Q: The target is the bacterial large ribosomal subunit protein uL18: MKRKQMSHLRRKKRVRRKISGTSQRPRLSVNRSLKHIYAQIIDDENGKTLAHASSLSPELKGNTSEGGKVQVAQSVGQLIAQKAKEHQIEGVIFDRGGYLYHGRVKALAEAAREGGLKF

The starting binder is a nanobody, numbered sequentially along its chain: EVQLVESGGRLVRTGGSLRLSCAASGRTDGILLVGWFRQAPGKEREVVAAIDLLEGTTWHADFVKGRFTISRDNAKNTVYLQMNSLKPEDTAVYYCAAVGNTRDGKMEEYWGQGTQVTVSS

Co-folded model of the target and the binder:
């Protein structure tokens, strides 16, 4: 299956060059596809993902609706905040990945804040 | 890119065992999550088991709990599904899927082409 145009990726690259996390304040990176939304917490100093969550995560398998994309994004936000807490991560630098702050991206971010993640 | 190839599906008798393999190639160092899915004729695809390669945790669907076990061999970039006590209702095409990051911090999902498992009475 062929992928769509690369304009989306150019926006993601531009945002990422301005935003970088550290080991003590890592980067919460968000991206989405047509069907799924992804979050990861990245230590850019070491090039490592410290935690991740997505609509495909095992912890969300029992989610009642994959067709409710905003509700799924909220669940992903809740899960990434929970994992951050388990890894002693309180504050992050939010990287919206070139997406506008609305819809699924906003729902994920708001749920992560409600779950205790500071940004 | 990452490519996934499933193998090991075949015809087995009820009560038998089978191990499926999901071999990953390409840029595999960014894979964070692997799952096994199945789709029987006329049914929707359903998740069977998953493994978080970062944390090592696993999950199995209730309908396979105690019978199927997901595992990995990092040296071979391969994830397995050990299937024991097979039943006719386990008959399906089994797919593996992976979620991984790219160097840009994005996440992508990848799917194999599937392997047929048939359980006869």
């Amino acid at each position: 299956m062929k992928r769509k145009q690369m304009s989306h990726l150019r926006r993601k690259k531009r945002v990422r060059r301005k935003i970088s996390g550290t080991s003590q304040r890592p980067r919460l990176s968000v991206n989405r596809s047509l069907k799924h939304i992804y979050a990861q917490i990245i230590d850019d100093e070491n090039g490592k993902t410290l935690a991740h969550a997505s609509s495909l995560s095992p912890e969300l398998k029992g989610n009642t609706s994959e067709g409710g994309k905003v509700q799924v994004a909220q669940s992903v936000g809740q899960l990434i905040a929970q994992k951050a807490k388990e890894h002693q991560i309180e504050g992050v630098i939010f990287d919206r990945g070139g997406y506008l702050y609305h819809g699924r991206v906003k729902a994920l971010a708001e749920a992560a804040r409600e779950g205790g993640l500071k940004f | 890119e990452v490519q996934l190839v499933e193998s090991g599906g075949r015809l087995v008798r009820t009560g038998g065992s089978l191990r499926l393999s999901c071999a990953a190639s390409g840029r595999t160092d960014g894979i964070l999550l692997v799952g096994w899915f199945r789709q029987a004729p006329g049914k929707e695809r359903e998740v069977v088991a998953a493994i978080d390669l970062l944390e090592g945790t696993t999950w199995h669907a209730d309908f396979v709990k105690g019978r199927f076990t997901i595992s990995r061999d990092n040296a071979k970039n391969t994830v397995y599904l050990q299937m024991n006590s097979l039943k006719p209702e386990d008959t399906a095409v089994y797919y593996c899927a992976a979620v991984g990051n790219t160097r840009d911090g994005k996440m992508e999902e990848y799917w194999g082409q599937g392997t047929q498992v048939t359980v006869s009475s």

A: Every structure and binding effect here is a computational prediction, not a measurement.

Q: The first round is E55Q in CDR2, where binder Glu55 hydrogen-bonds to target His87 and lies near the similarly charged target Glu59. What happens?

A: Predicted binding is essentially unchanged, so the starting design remains the reference, the best so far. Gln55 rests against target Lys83 and hydrogen-bonds to it. The amide removes a possible repulsion, but may simply trade one polar contact for another.

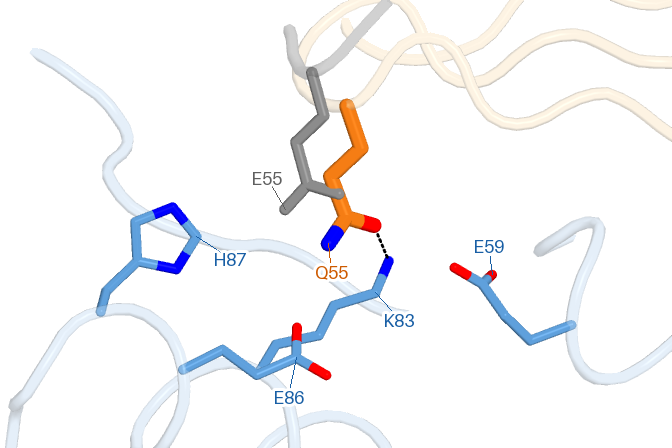
E55Q near target Glu59, Lys83 and His87, with the old side chain gray, the new one orange and target residues blue. Here and below, any dashes link polar atoms that lie close in one sampled model; the text counts only contacts that most of the models share.

Q: In CDR1, binder Leu32 lies against target Thr49 and His52. How does L32V fare?

A: Predicted binding is greatly reduced, and the variant has no reliable pose. Valine is also hydrophobic, but it is shorter and branches closer to the backbone, so it may not reach the same surface.

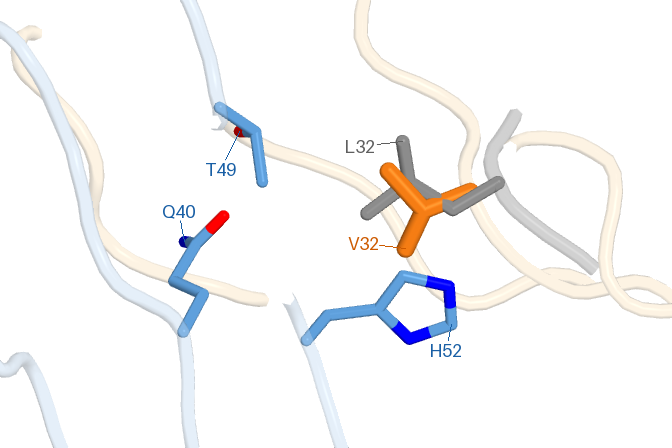
L32V with target Gln40, Thr49 and His52.

Q: What about W59E in CDR2? Binder Trp59 covers target Pro58 and Lys61.

A: The calculation strongly disfavors it. The binder's placement becomes uncertain, so no new contacts can be trusted. An indole offers a broad face to a proline ring and the carbon chain of a lysine, which a small, charged glutamate probably cannot match.

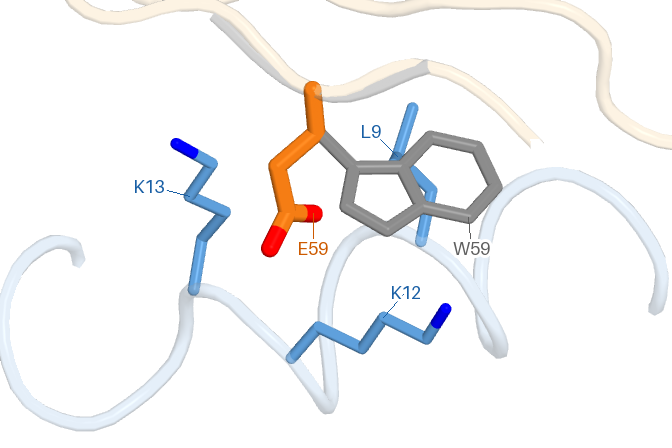
W59E, with the old binder laid onto the new pose, beside target Leu9, Lys12 and Lys13.

Q: Binder Asp52, also in CDR2, hydrogen-bonds to target His52 and forms a salt bridge with target Lys83, close to target Glu59. What does D52Q do?

A: It is expected to hurt badly, and no dependable pose emerges. Glutamine removes the charge and adds a carbon, either of which could upset this cluster of polar groups.

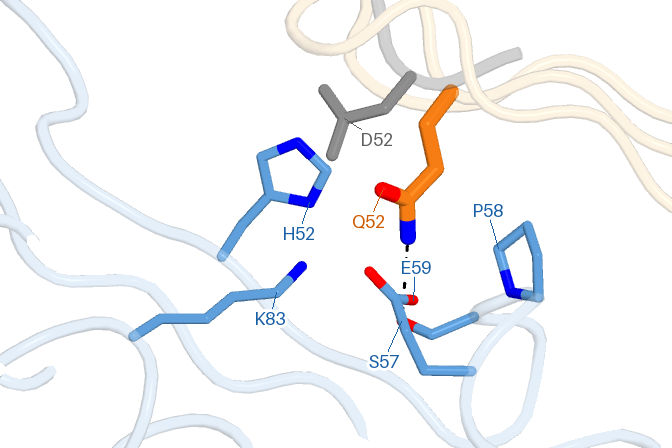
D52Q among target His52, Pro58, Glu59 and Lys83.

Q: E108W changes binder Glu108 in CDR3, which has no consistent contact with the target. What is the result?

A: The variant is inferior by the score, and its pose is uncertain. The contacts do not explain this, though a bulky ring might disturb the shape of the loop.

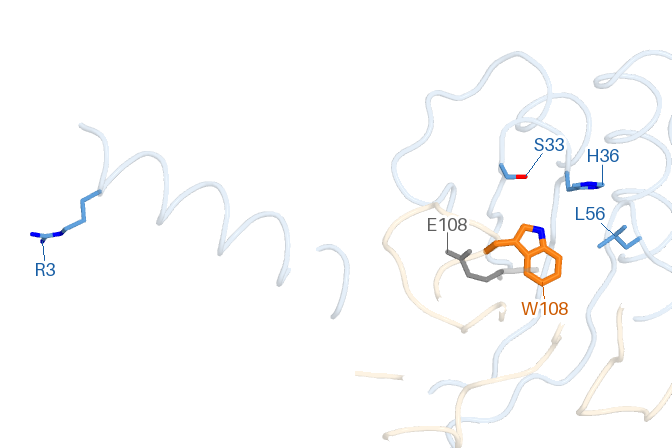
E108W with target Arg3, Ser33, His36 and Leu56.

Q: Next door, binder Met107 leans on target Tyr38 and Gln40, while its backbone hydrogen-bonds to target Asn31. How about M107E?

A: Predicted binding drops sharply, and the binder cannot be placed with confidence. A likely reason is that methionine's nonpolar chain suits the tyrosine ring, whereas a carboxylate is costly to withdraw from water there.

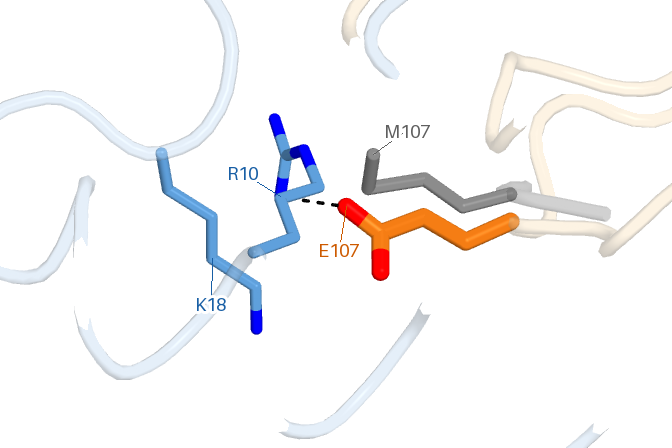
M107E, with the old binder superimposed on the new pose, near target Arg10 and Lys18.

Q: Binder Lys106 in CDR3 only grazes target Asn31 and Gln40. What comes of K106S?

A: The score is about level, and the reference stays. Ser106 hydrogen-bonds to target Lys12, but such a bond may be worth little when water can supply the same thing.

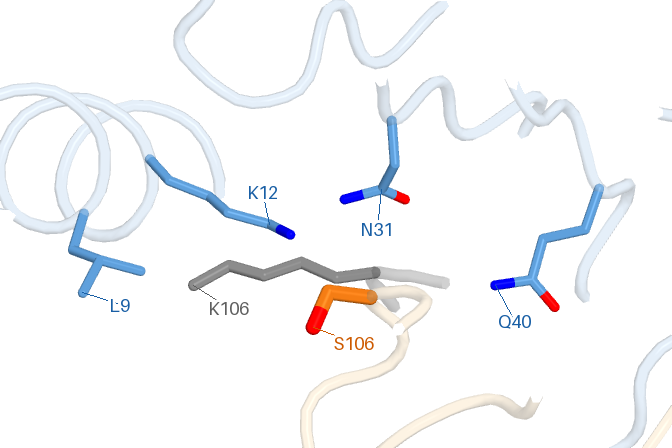
K106S beside target Lys12, Asn31 and Gln40.

Q: In the same loop, binder Gly105 uses its backbone to hydrogen-bond with target Ser29 and Gln40. What does G105F do?

A: Predicted binding is improved, and this variant becomes the reference. Phe105 keeps the backbone bond to target Gln40, loses the one to Ser29, and lays its ring against target Ile42 and Gly47. Binder Asn101 also gains a hydrogen bond to target Gln40. The ring probably helps by covering nonpolar surface that glycine leaves open.

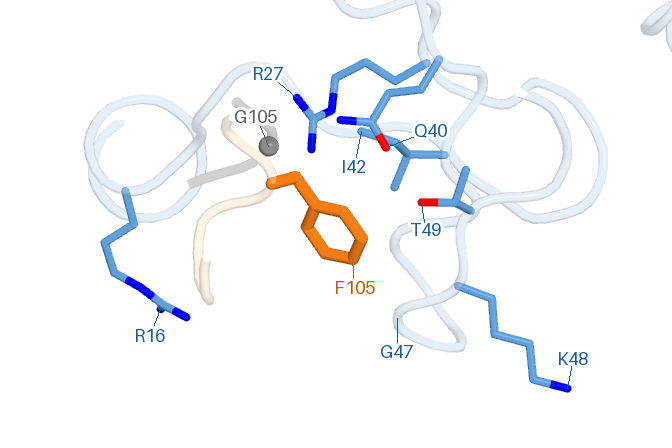
G105F with target Gln40, Ile42, Gly47 and Lys48.

Q: With Phe105 carried forward, binder Asp52 touches target His52, Pro58 and Lys83. How does D52N compare?

A: It is disfavored by the calculation. Asn52 retains the hydrogen bond to target His52 and the contact with Pro58, but the salt bridge to target Lys83 passes to binder Glu55. Binder Met107 also loses its backbone bond to target Asn31. Since both amides fall short, aspartate's charge seems useful in these designs, and glutamine's length may add a further cost.

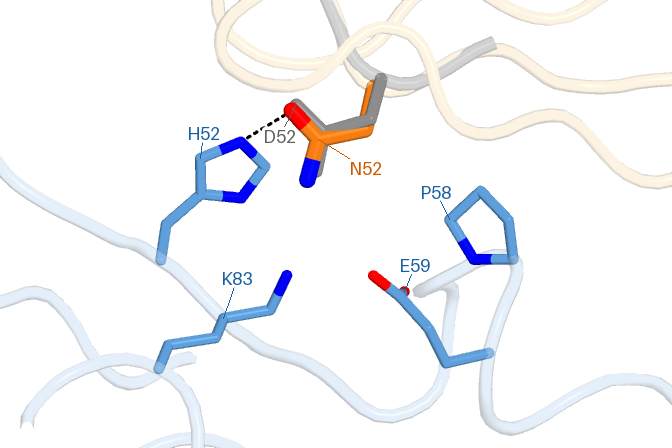
D52N near target His52, Pro58, Glu59 and Lys83.

Q: Binder Glu109 in CDR3 hydrogen-bonds to target His36 and Tyr38. What about E109Y?

A: Predicted binding is reduced. Tyr109 settles against target Leu56 but makes neither hydrogen bond. The new packing apparently does not repay the loss of a well-placed carboxylate.

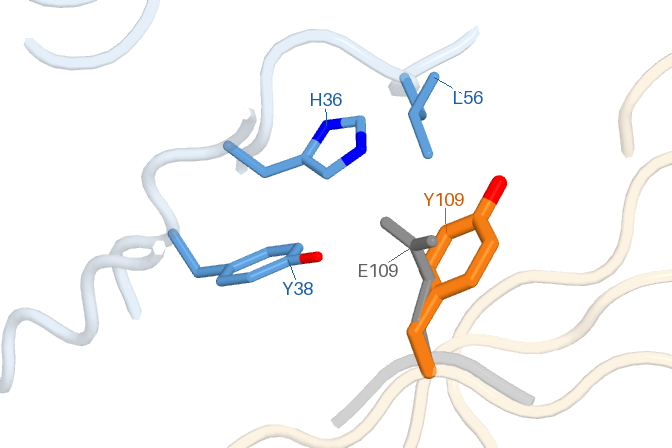
E109Y with target His36, Tyr38 and Leu56.

Q: L32T returns to binder Leu32, still set against target Thr49 and His52. How does this round go?

A: The variant is far inferior by the score and lacks a trustworthy pose. Threonine resembles valine in shape but is more polar. Their shared outcome suggests that leucine's reach and shape matter, beyond hydrophobicity alone.

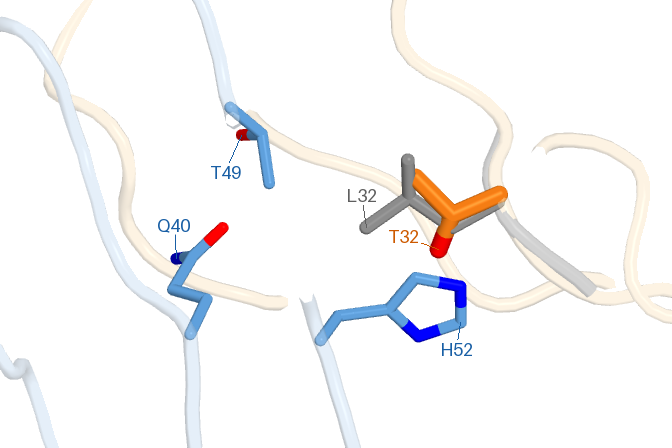
L32T beside target Gln40, Thr49 and His52.

Q: And D29S? Binder Asp29 in CDR1 has no regular partner on the target.

A: The calculation is indifferent, so the replacement is not kept. Ser29 finds no steady partner either, and the position probably lies too far from the target to matter much.

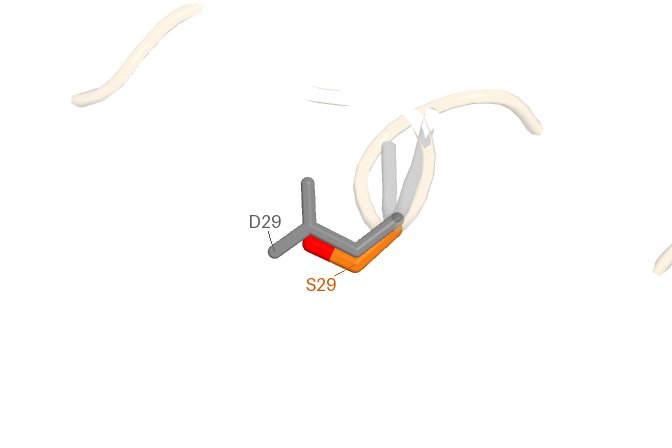
D29S, with no target residue close enough to draw.

Q: Binder Thr58 in CDR2 just brushes target Pro58. What is the effect of T58R?

A: Predicted binding stays about the same, as the reference does not gain from it and keeps threonine. Arg58 makes no lasting contact with the target, so its long, charged side chain presumably remains in solvent.

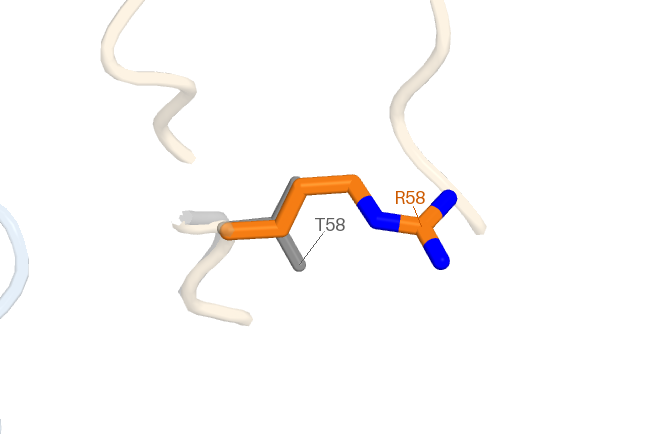
T58R, with no target residue within drawing range.

Q: Its neighbor, binder Thr57, makes glancing contact with target Pro58 and Glu59. What follows from T57S?

A: It is expected neither to help nor to hurt, and is not carried forward. Ser57 skims the same two residues, suggesting that threonine's methyl group contributes little.

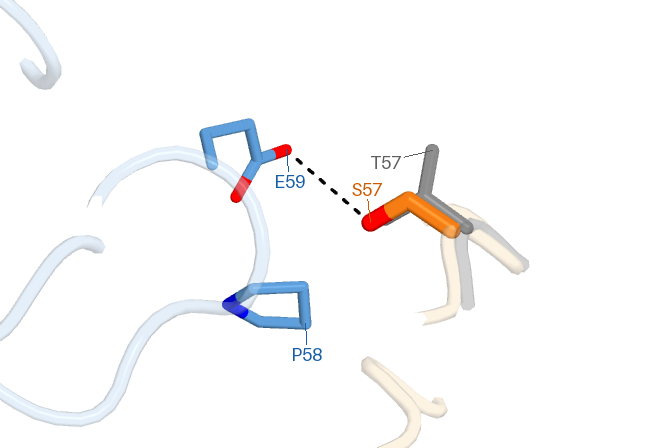
T57S next to target Pro58 and Glu59.

Q: In the current reference, binder Glu55 has only marginal contact with target Lys83 and His87. How does E55Y fare?

A: The calculation strongly favors it, making G105F/E55Y the reference. Tyr55 presses against target Leu50 and His87 and hydrogen-bonds to the backbone of Leu50. Some contacts disappear: binder Leu33 leaves target Leu56, binder Asp52 loses its salt bridge to target Lys83, and binder Glu109 loses its bond to target Tyr38. Because glutamine here makes little difference, the gain probably comes from tyrosine's ring and hydroxyl more than from removing the charge.

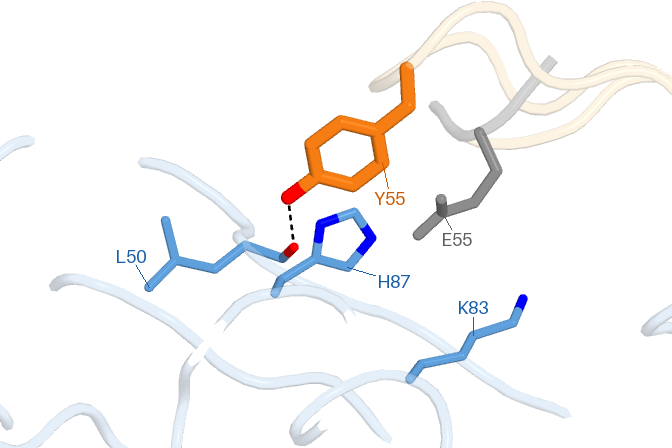
E55Y with target Leu50, Lys83 and His87.

Q: Binder Met107 still contacts target Tyr38 and Gln40, with its backbone bonded to target Asn31. What does M107L do?

A: Predicted binding is effectively unchanged, and methionine stays. Leu107 preserves all those contacts, although binder Leu32 loses a backbone hydrogen bond to target His52. Taken with the glutamate result, this suggests that the site needs a nonpolar side chain of about this size, with or without sulfur.

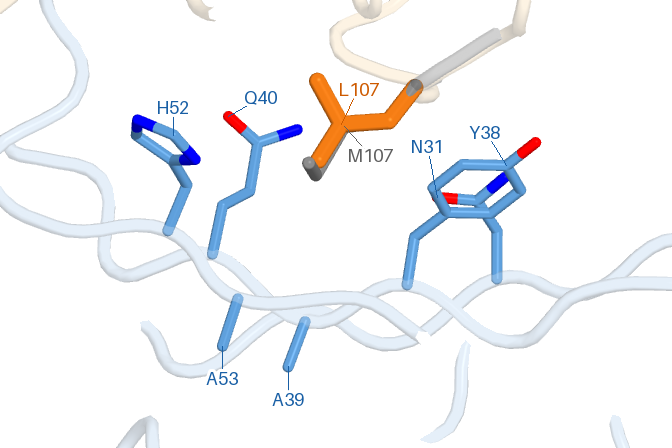
M107L among target Asn31, Tyr38, Gln40 and His52.

Q: Binder Leu54 in CDR2 sits against target Thr49 and His52. What about L54W?

A: It is expected to hurt a great deal. Trp54 keeps both contacts and adds target Leu50, but CDR1 loses ground. Binder Leu32 gives up target Thr49 and its backbone bond to target His52, while binder Leu33 shifts from target Pro58 to Leu56. The larger ring seems to crowd its neighbors out of position.

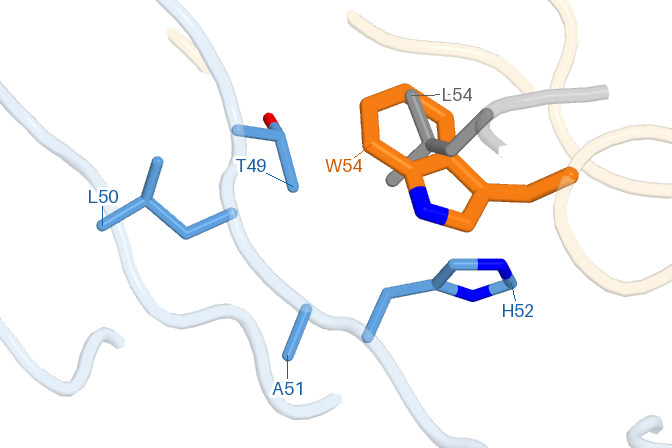
L54W with target Thr49, Leu50, Ala51 and His52.

Q: Which design ranks highest overall?

A: It is G105F/E55Y, with a confidently modelled interface and predicted binding far superior to the start: EVQLVESGGRLVRTGGSLRLSCAASGRTDGILLVGWFRQAPGKEREVVAAIDLLYGTTWHADFVKGRFTISRDNAKNTVYLQMNSLKPEDTAVYYCAAVGNTRDFKMEEYWGQGTQVTVSS

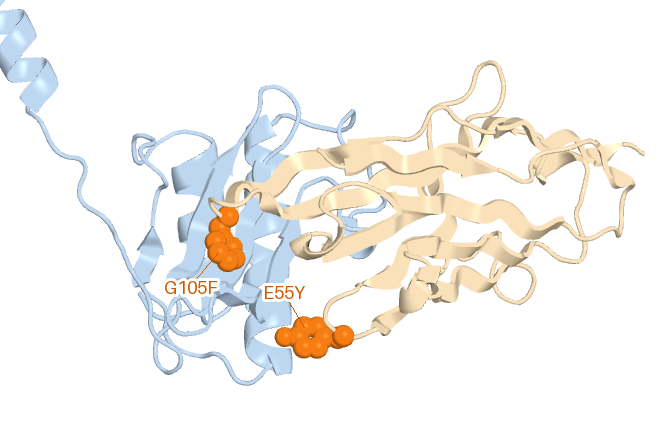
The whole final complex, with the target pale blue, the binder pale orange and the side chains from G105F/E55Y as orange spheres.

Q: What does this target want from a binder?

A: The predictions favor aromatic side chains at two binder positions: Phe105 over target Ile42 and Gly47, and Tyr55 against target Leu50 and His87, where it can also bond to the backbone. They favor keeping binder Trp59 over target Pro58 and Lys61, and medium-sized nonpolar side chains elsewhere: binder Leu32 and Leu54 on target Thr49 and His52, and methionine or leucine at binder position 107 on target Tyr38 and Gln40. Among polar residues, they prefer binder Asp52 and Glu109, which hydrogen-bond to target His52 and His36 respectively.

On the binder, the calculation disfavors shortening Leu32, putting glutamate at 59 or 107, placing tryptophan at 54 or 108, and exchanging Asp52 for an amide or Glu109 for tyrosine. The replacements tried at the peripheral positions 29, 57, 58 and 106 make little predicted difference.